Target, an acyl-CoA thioesterase from Betaproteobacteria: MTDAQTGFESISGRHACEVQWGDCDPAGIIFYPTYFRWFDAATWAFFAAVGYGARRMRAEGLAMPLVSANCEFQRPAEQGDRCEVRSRIVRFGGKSFVVEHEVVREDGVVLARGSETRVWGKHIAGPGSPMKGQVIGEELKMLFQRRSG

Starting binder, a nanobody numbered sequentially along its chain: EVQLLESGGGEVQPGGSLRLSCAASGFTLSSRVSSWYRQAPGKQREWVSTINIDGNTGYAESVKGRFTISRDNAKNTLYLQMSSLRAEDTAVYYCATHEIPLGEIIDKEAEIYWGQGTLVTVKP

Predicted starting complex, target first:
């Protein structure tokens, strides 16, 4: 979905994952919370790719706490399946943003789709202090905007 | 060796102007997102302005209309033209730059390069 006011169209993030033994039930079928761990990792990798890695976020007192997440499971995955989480920012709100994810196995099969809603947060008085949502300004939108190429 | 070197800071009267420069070596600025940040004494570092690979620019509300970011690809130099300066603009100004993928995103953390900063003081 493009933000009609700004013409925003997100770049795509890609994050490699593999179904590990510890991600599965005894039958070797992926246990569903694994997808949420993958979504979280993918979102952090996505922000790191545009210059907001975890180290920088911590140094600047920034955070992106989760408000909600969802996942629709389309096909089971098995131990050893190699996957890629594909992510994009669907929209920026005033202080929040929505990331969509698609989990695709290496053979092209979509295994799951989901999204995360997060707040763009900042600690009020530095590390360890309470966190408050901050207005999402032009900086983030510029970093995630798809470019002609 | 990658380096960013800021210059152009100094003392200025309220309402005055300064132009900050950030000379890059070891890489090409035109292939990177480049930004100015500032940090006043006792405050957290804050974003000032960004120029994207395609030349699109953005500004913090506190400086919009007074500051202009630009890039000279021939000189491999980033600029911040500051006008209508106020006491609250007093800070150390830093340039920063990082790669951003041109097409689909890769699982690679962007490496951010920072300059050492240049002090801007707006006299009372």
């Amino acid at each position: 979905m493009t933000d009609a006011q700004t013409g925003f169209e997100s770049i795509s993030g890609r994050h490699a994952c593999e179904v590990q033994w510890g991600d599965c039930d005894p039958a070797g079928i992926i246990f569903y919370p694994t997808y949420f761990r993958w979504f979280d990792a993918a979102t952090w990798a996505f922000f790191a790719a545009v210059g907001y890695g975890a180290r920088r976020m911590r140094a600047e007192g920034l955070a992106m706490p989760l408000v909600s997440a969802n996942c629709e499971f389309q096909r089971p995955a098995e131990q050893g399946d190699r996957c890629e989480v594909r992510s994009r920012i669907v929209r920026f709100g005033g202080k929040s943003f929505v990331v969509e994810h698609e989990v695709v196995r290496e053979d092209g099969v979509v295994l799951a789709r989901g999204s995360e809603t997060r707040v763009w947060g900042k600690h009020i008085a530095g590390p360890g202090s309470p966190m408050k949502g901050q207005v999402i300004g032009e900086e983030l939108k510029m970093l995630f905007q798809r470019r002609s190429g | 060796e990658v380096q960013l070197l800021e210059s152009g800071g100094g003392e200025v009267q309220p309402g005055g102007s300064l132009r900050l420069s950030c000379a890059a070596s070891g890489f090409t600025l035109s292939s990177r997102v480049s930004s100015w940040y500032r940090q006043a004494p006792g405050k957290q570092r804050e974003w000032v302005s960004t120029i994207n690979i395609d030349g699109n620019t953005g500004y913090a509300e506190s400086v919009k209309g007074r500051f202009t970011i630009s890039r000279d690809n021939a000189k491999n130099t980033l600029y911040l033209q500051m006008s209508s300066l106020r006491a609250e603009d007093t800070a150390v100004y830093y340039c920063a730059t990082h790669e951003i993928p041109l097409g689909e995103i890769i699982d690679k953390e962007a490496e951010i390069y920072w300059g050492q900063g240049t002090l801007v003081t707006v006299k009372p």

The binder's framework and CDR2 meet the target helix carrying E138, E139 and M142, and the framework also reaches target R56 and E60. CDR3 lies across target A48 to G51 and the strand from I11 to A16. All structures and outcomes here are computed, not measured. Each design is made from the template, the best binder so far.

## Design 1

T57S/I100V/P101L is predicted to bind more weakly than the template. I100 rests against target V50, L143 and R147, whereas the shorter valine only grazes target A49. L101 gains packing on target A49, and position 57 stays peripheral. The lost isoleucine contacts may outweigh the gain.

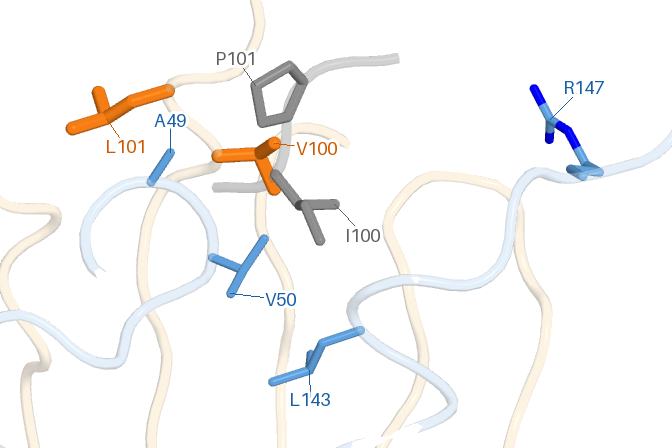
I100V/P101L near target A49, V50, L143 and R147, with old side chains gray, new ones orange and target residues blue. The close-ups each come from a single predicted structure, whose polar contacts are dashed; the text follows the consensus of the predictions, so the two can differ.

## Design 2

With N52S/I112L introduced, predicted affinity rises. Serine gives up hydrogen bonds to target R147 and the M142 backbone, while L112 keeps target R56 but leaves G51. Binder A110 gains packing on target A49, though the contacts do not clearly explain the improvement. This becomes the template.

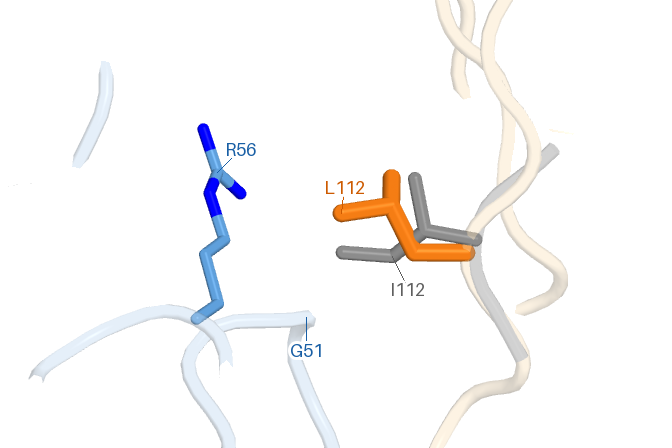
I112L beside target G51 and R56.

## Design 3

With S52M/P101L/E109S installed, the model gives a superior binder. M52 packs against target M142 and L143, a hydrophobic patch that serine scarcely reached. L101 settles on target A49 and adds a backbone hydrogen bond, plausibly helped by the amide hydrogen that proline lacks. S109 stays on target A48.

The pose shifts, bringing binder L102 onto target I11 and drawing binder H98 off target V50. P101L also appeared in the weaker design 1, so its value may depend on context. All three edits carry forward.

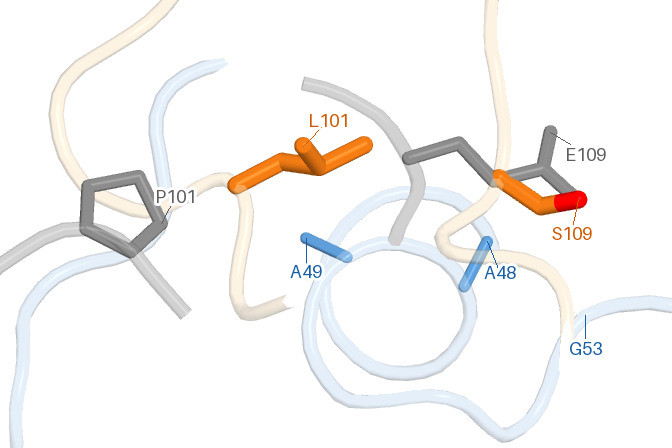
E109S/P101L with target A48, A49 and G53.

## Design 4

H98V/L101M/I105M is expected to bind less tightly than the template. V98 loosens from target G51, M101 loses the hydrogen bond and packing with target A49, and M105 leaves target A16. The replacements are all hydrophobic, which suggests that shape matters too.

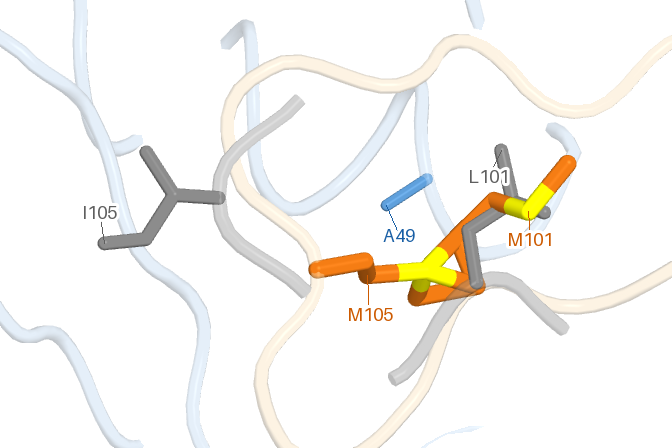
I105M/L101M near target A49, with the old binder laid onto the new pose.

## Design 5

With E99D/L102F introduced, modelled affinity falls. Either acid at 99 only skims the target, and F102 lies on target I11 as leucine did. These similar contacts leave the decline unexplained.

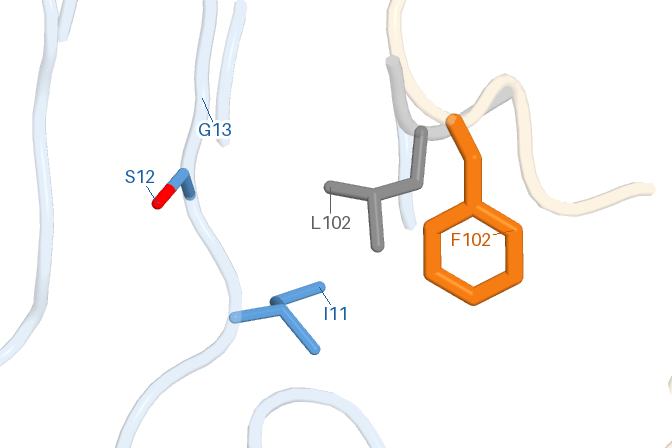
L102F beside target I11, S12 and G13.

## Design 6

Installing D54S/Y59R/I100V gives a far inferior binder in prediction, with no reliable placement. In the template, D54 forms a salt bridge with target R147, I100 contacts target V50, and Y59 brushes target E138. Losing the charge pair and shortening the isoleucine could both contribute.

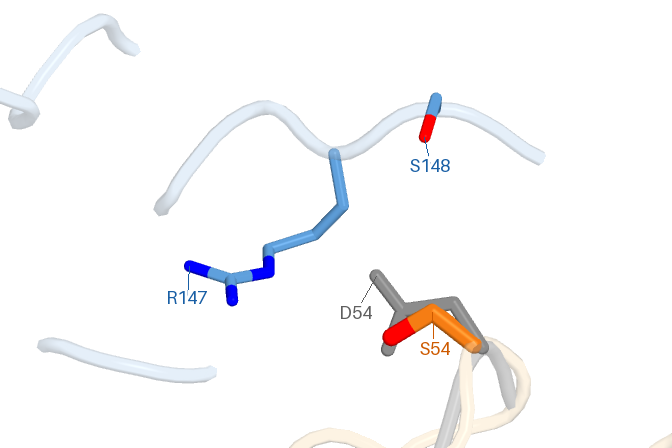
D54S near target R147 and S148, with the variant laid onto the template's pose.

## Design 7

A110I/L112E is predicted to bind far more weakly than the template. I110 touches target A49 but loses alanine's backbone hydrogen bond to target A48. E112 gives up packing on target R56 and forms no salt bridge despite the opposite charge. Binder L101 and I105 also lose packing, suggesting a disturbance across CDR3.

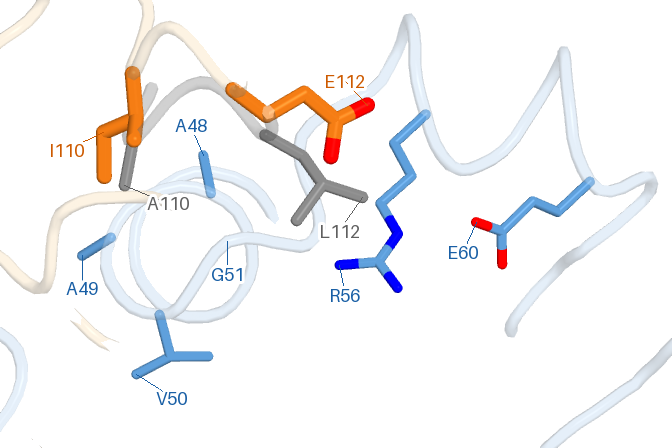
A110I/L112E with target A48 to G51, R56 and E60.

## Design 8

With H98S/G103E/E104Y introduced, computed affinity drops sharply. The complex is too uncertain to give new contacts. Serine may be too small to replace H98 against target G51. G103 and E104 only graze target R14, but replacing glycine could restrict the loop's backbone.

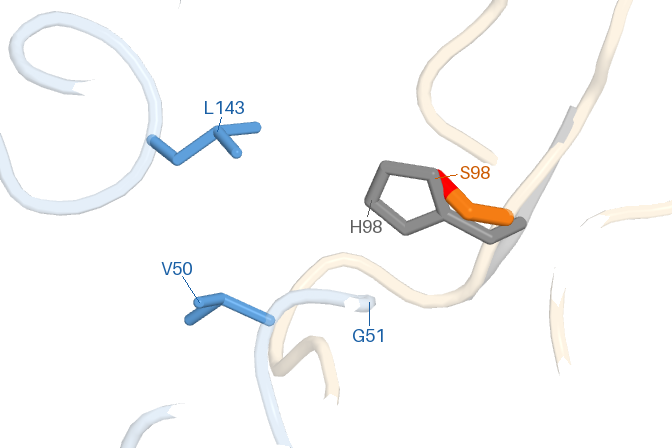
H98S near target V50, G51 and L143, overlaid on the template's pose.

## Design 9

With M52F/I100F/I106M installed, the binder is expected to be much poorer, and its position is unresolved. Rigid rings may not fit where M52 meets target M142 and L143, or where I100 meets target V50. I106 has little target contact, but its edit cannot be excluded as a cause.

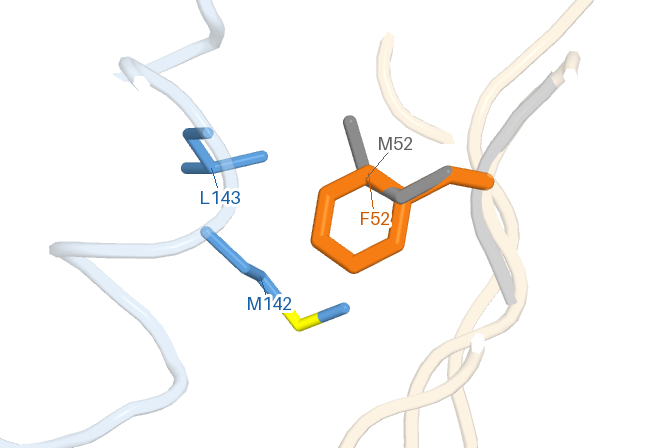
M52F against target M142 and L143, overlaid on the template's pose.

## Design 10

T57I/D107N/L112I is predicted to bind more strongly than the template. The edited contacts hardly change: I57 remains peripheral, N107 has no lasting partner, and the restored I112 still rests on target R56. Elsewhere, binder E111 gains a salt bridge to target R55, while binder K64 loses its bridge to target E138. The benefit may be indirect, and no single edit can be credited. This becomes the template.

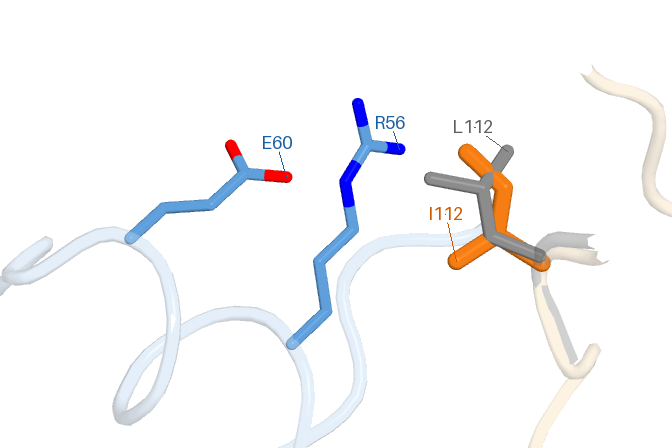
L112I beside target R56 and E60.

## Design 11

With G55A/S109R introduced, predicted affinity falls. Position 55 still only brushes target R147, and R109 packs on target A48 more closely than serine did. However, binder R45 loses its salt bridge to target E60, which may cost more than that packing returns.

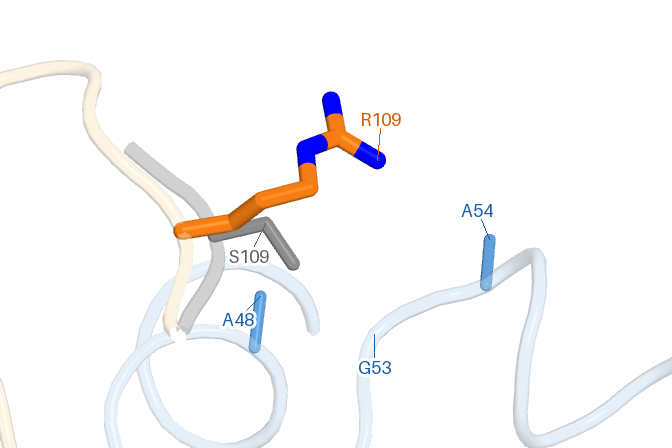
S109R with target A48, G53 and A54.

## Design 12

Installing L101F/N107V yields a far inferior binder in the model. F101 keeps the backbone hydrogen bond to target A49 but loses the packing, so leucine seems the better fit. Position 107 remains unengaged, and binder D54 loses a backbone hydrogen bond to target R147.

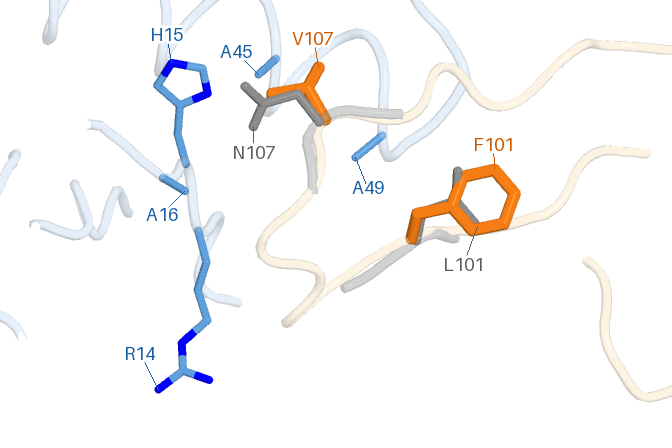
L101F/N107V with target R14 to A16, A45 and A49.

## Design 13

Y59N/L101D/A110Y is expected to bind much more weakly than the template. Charged D101 retains the backbone bond to target A49 without leucine's packing. Y110 stays on target A49 but loses the backbone bond to A48, as I110 did, suggesting limited room. Position 59 stays marginal, and binder D54 again loses a hydrogen bond to target R147.

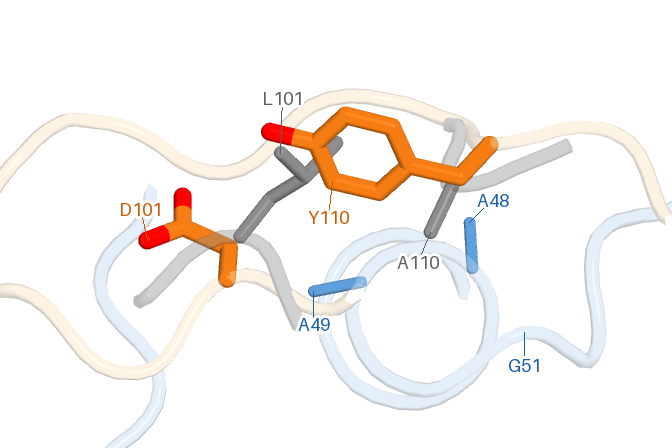
A110Y/L101D with target A48, A49 and G51.

## Design 14

With G103L/S109N introduced, modelled affinity falls steeply, and no dependable pose emerges. In the template, the G103 backbone hydrogen-bonds to target R14, while S109 only skims target A48 and G53. Together with design 8, this hints that the loop needs glycine's flexibility, though neither isolates it.

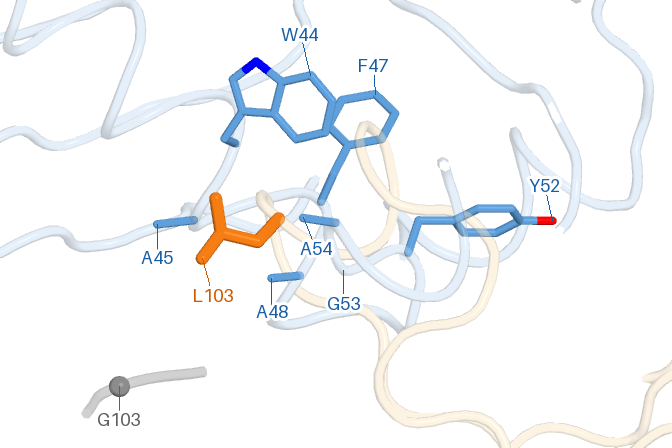
G103L overlaid on the template's pose, with target W44, F47, A48 and Y52.

## Design 15

With T50F/L102W/E111W installed, the prediction is a much poorer binder that cannot be placed with confidence. Large aromatics may crowd the sites where T50 meets target M142 and L102 meets target I11 and F46. W111 also lacks the charge that paired with target R55.

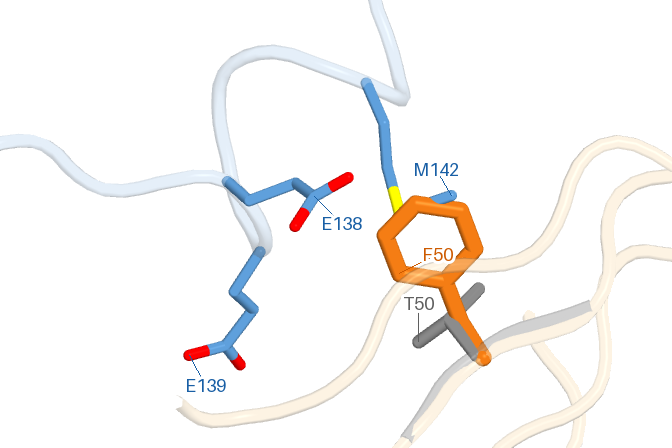
T50F near target E138, E139 and M142, overlaid on the template's pose.

## Design 16

I57L/G58D/I105V is predicted to bind far less tightly than the template, with an uncertain pose. Positions 57 and 58 border target E138 and M142, so an added aspartate could be repelled by the glutamate. Valine may also fall short of target A16, which I105 reaches.

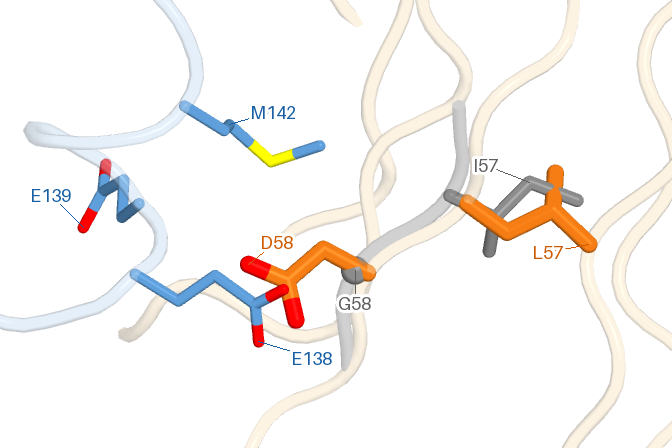
G58D/I57L near target E138, E139 and M142, overlaid on the template's pose.

## Design 17

With D54W/L102M/I105H introduced, computed affinity holds about steady. W54 trades hydrogen bonds and packing with target R147 for packing on R146. M102 keeps target I11 and exchanges F46 for R146, while H105 loses target A16. Gains and losses may cancel, and the template stays.

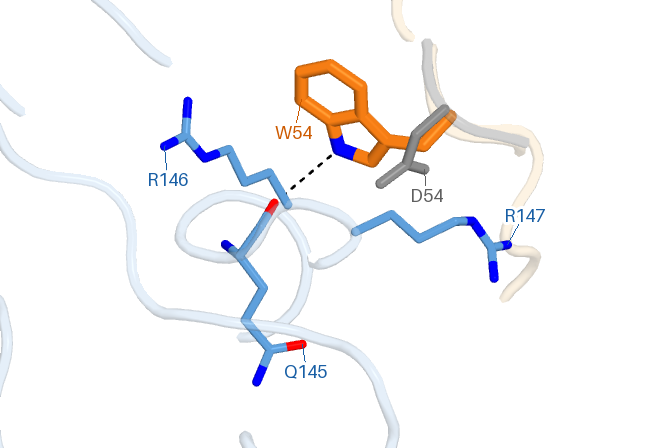
D54W beside target Q145, R146 and R147.

## The final binder

Design 10 is the best overall and is predicted to bind far better than the start, from which it differs by N52M/T57I/P101L/D107N/E109S.

Final sequence: EVQLLESGGGEVQPGGSLRLSCAASGFTLSSRVSSWYRQAPGKQREWVSTIMIDGNIGYAESVKGRFTISRDNAKNTLYLQMSSLRAEDTAVYYCATHEILLGEIINKSAEIYWGQGTLVTVKP

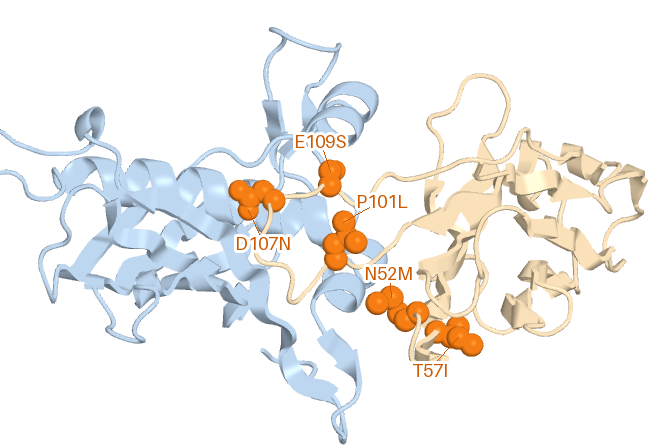
The final complex, with the target pale blue, the binder pale orange and side chains that differ from the start as orange spheres.

## What the target wants

The predictions favor a CDR3 that fits closely over target A48 to G51. L101 and a small A110 supply backbone hydrogen bonds and packing, supported by H98 and I100. Aliphatic side chains extend the interface: L102 on target I11 and F46, I105 on target A16, and isoleucine or leucine at 112 on target R56. In CDR2, compact T50 and flexible, hydrophobic M52 cover the patch at target M142 and L143.

Around this core, binder R45 and E111 pair with target E60 and R55. Binder Y37 hydrogen-bonds to target R56 and E139, and binder W47 lies on target E138 and E139. Binder D54 holds target R147, although tryptophan is tolerated at 54 in one combination.

The predictions disfavor aromatics at binder positions 50, 52 and 100 to 102, bulk at 110, acids at 58, 101 or 112, shortening I100, and replacing G103. Each caution is an inference from edits made together.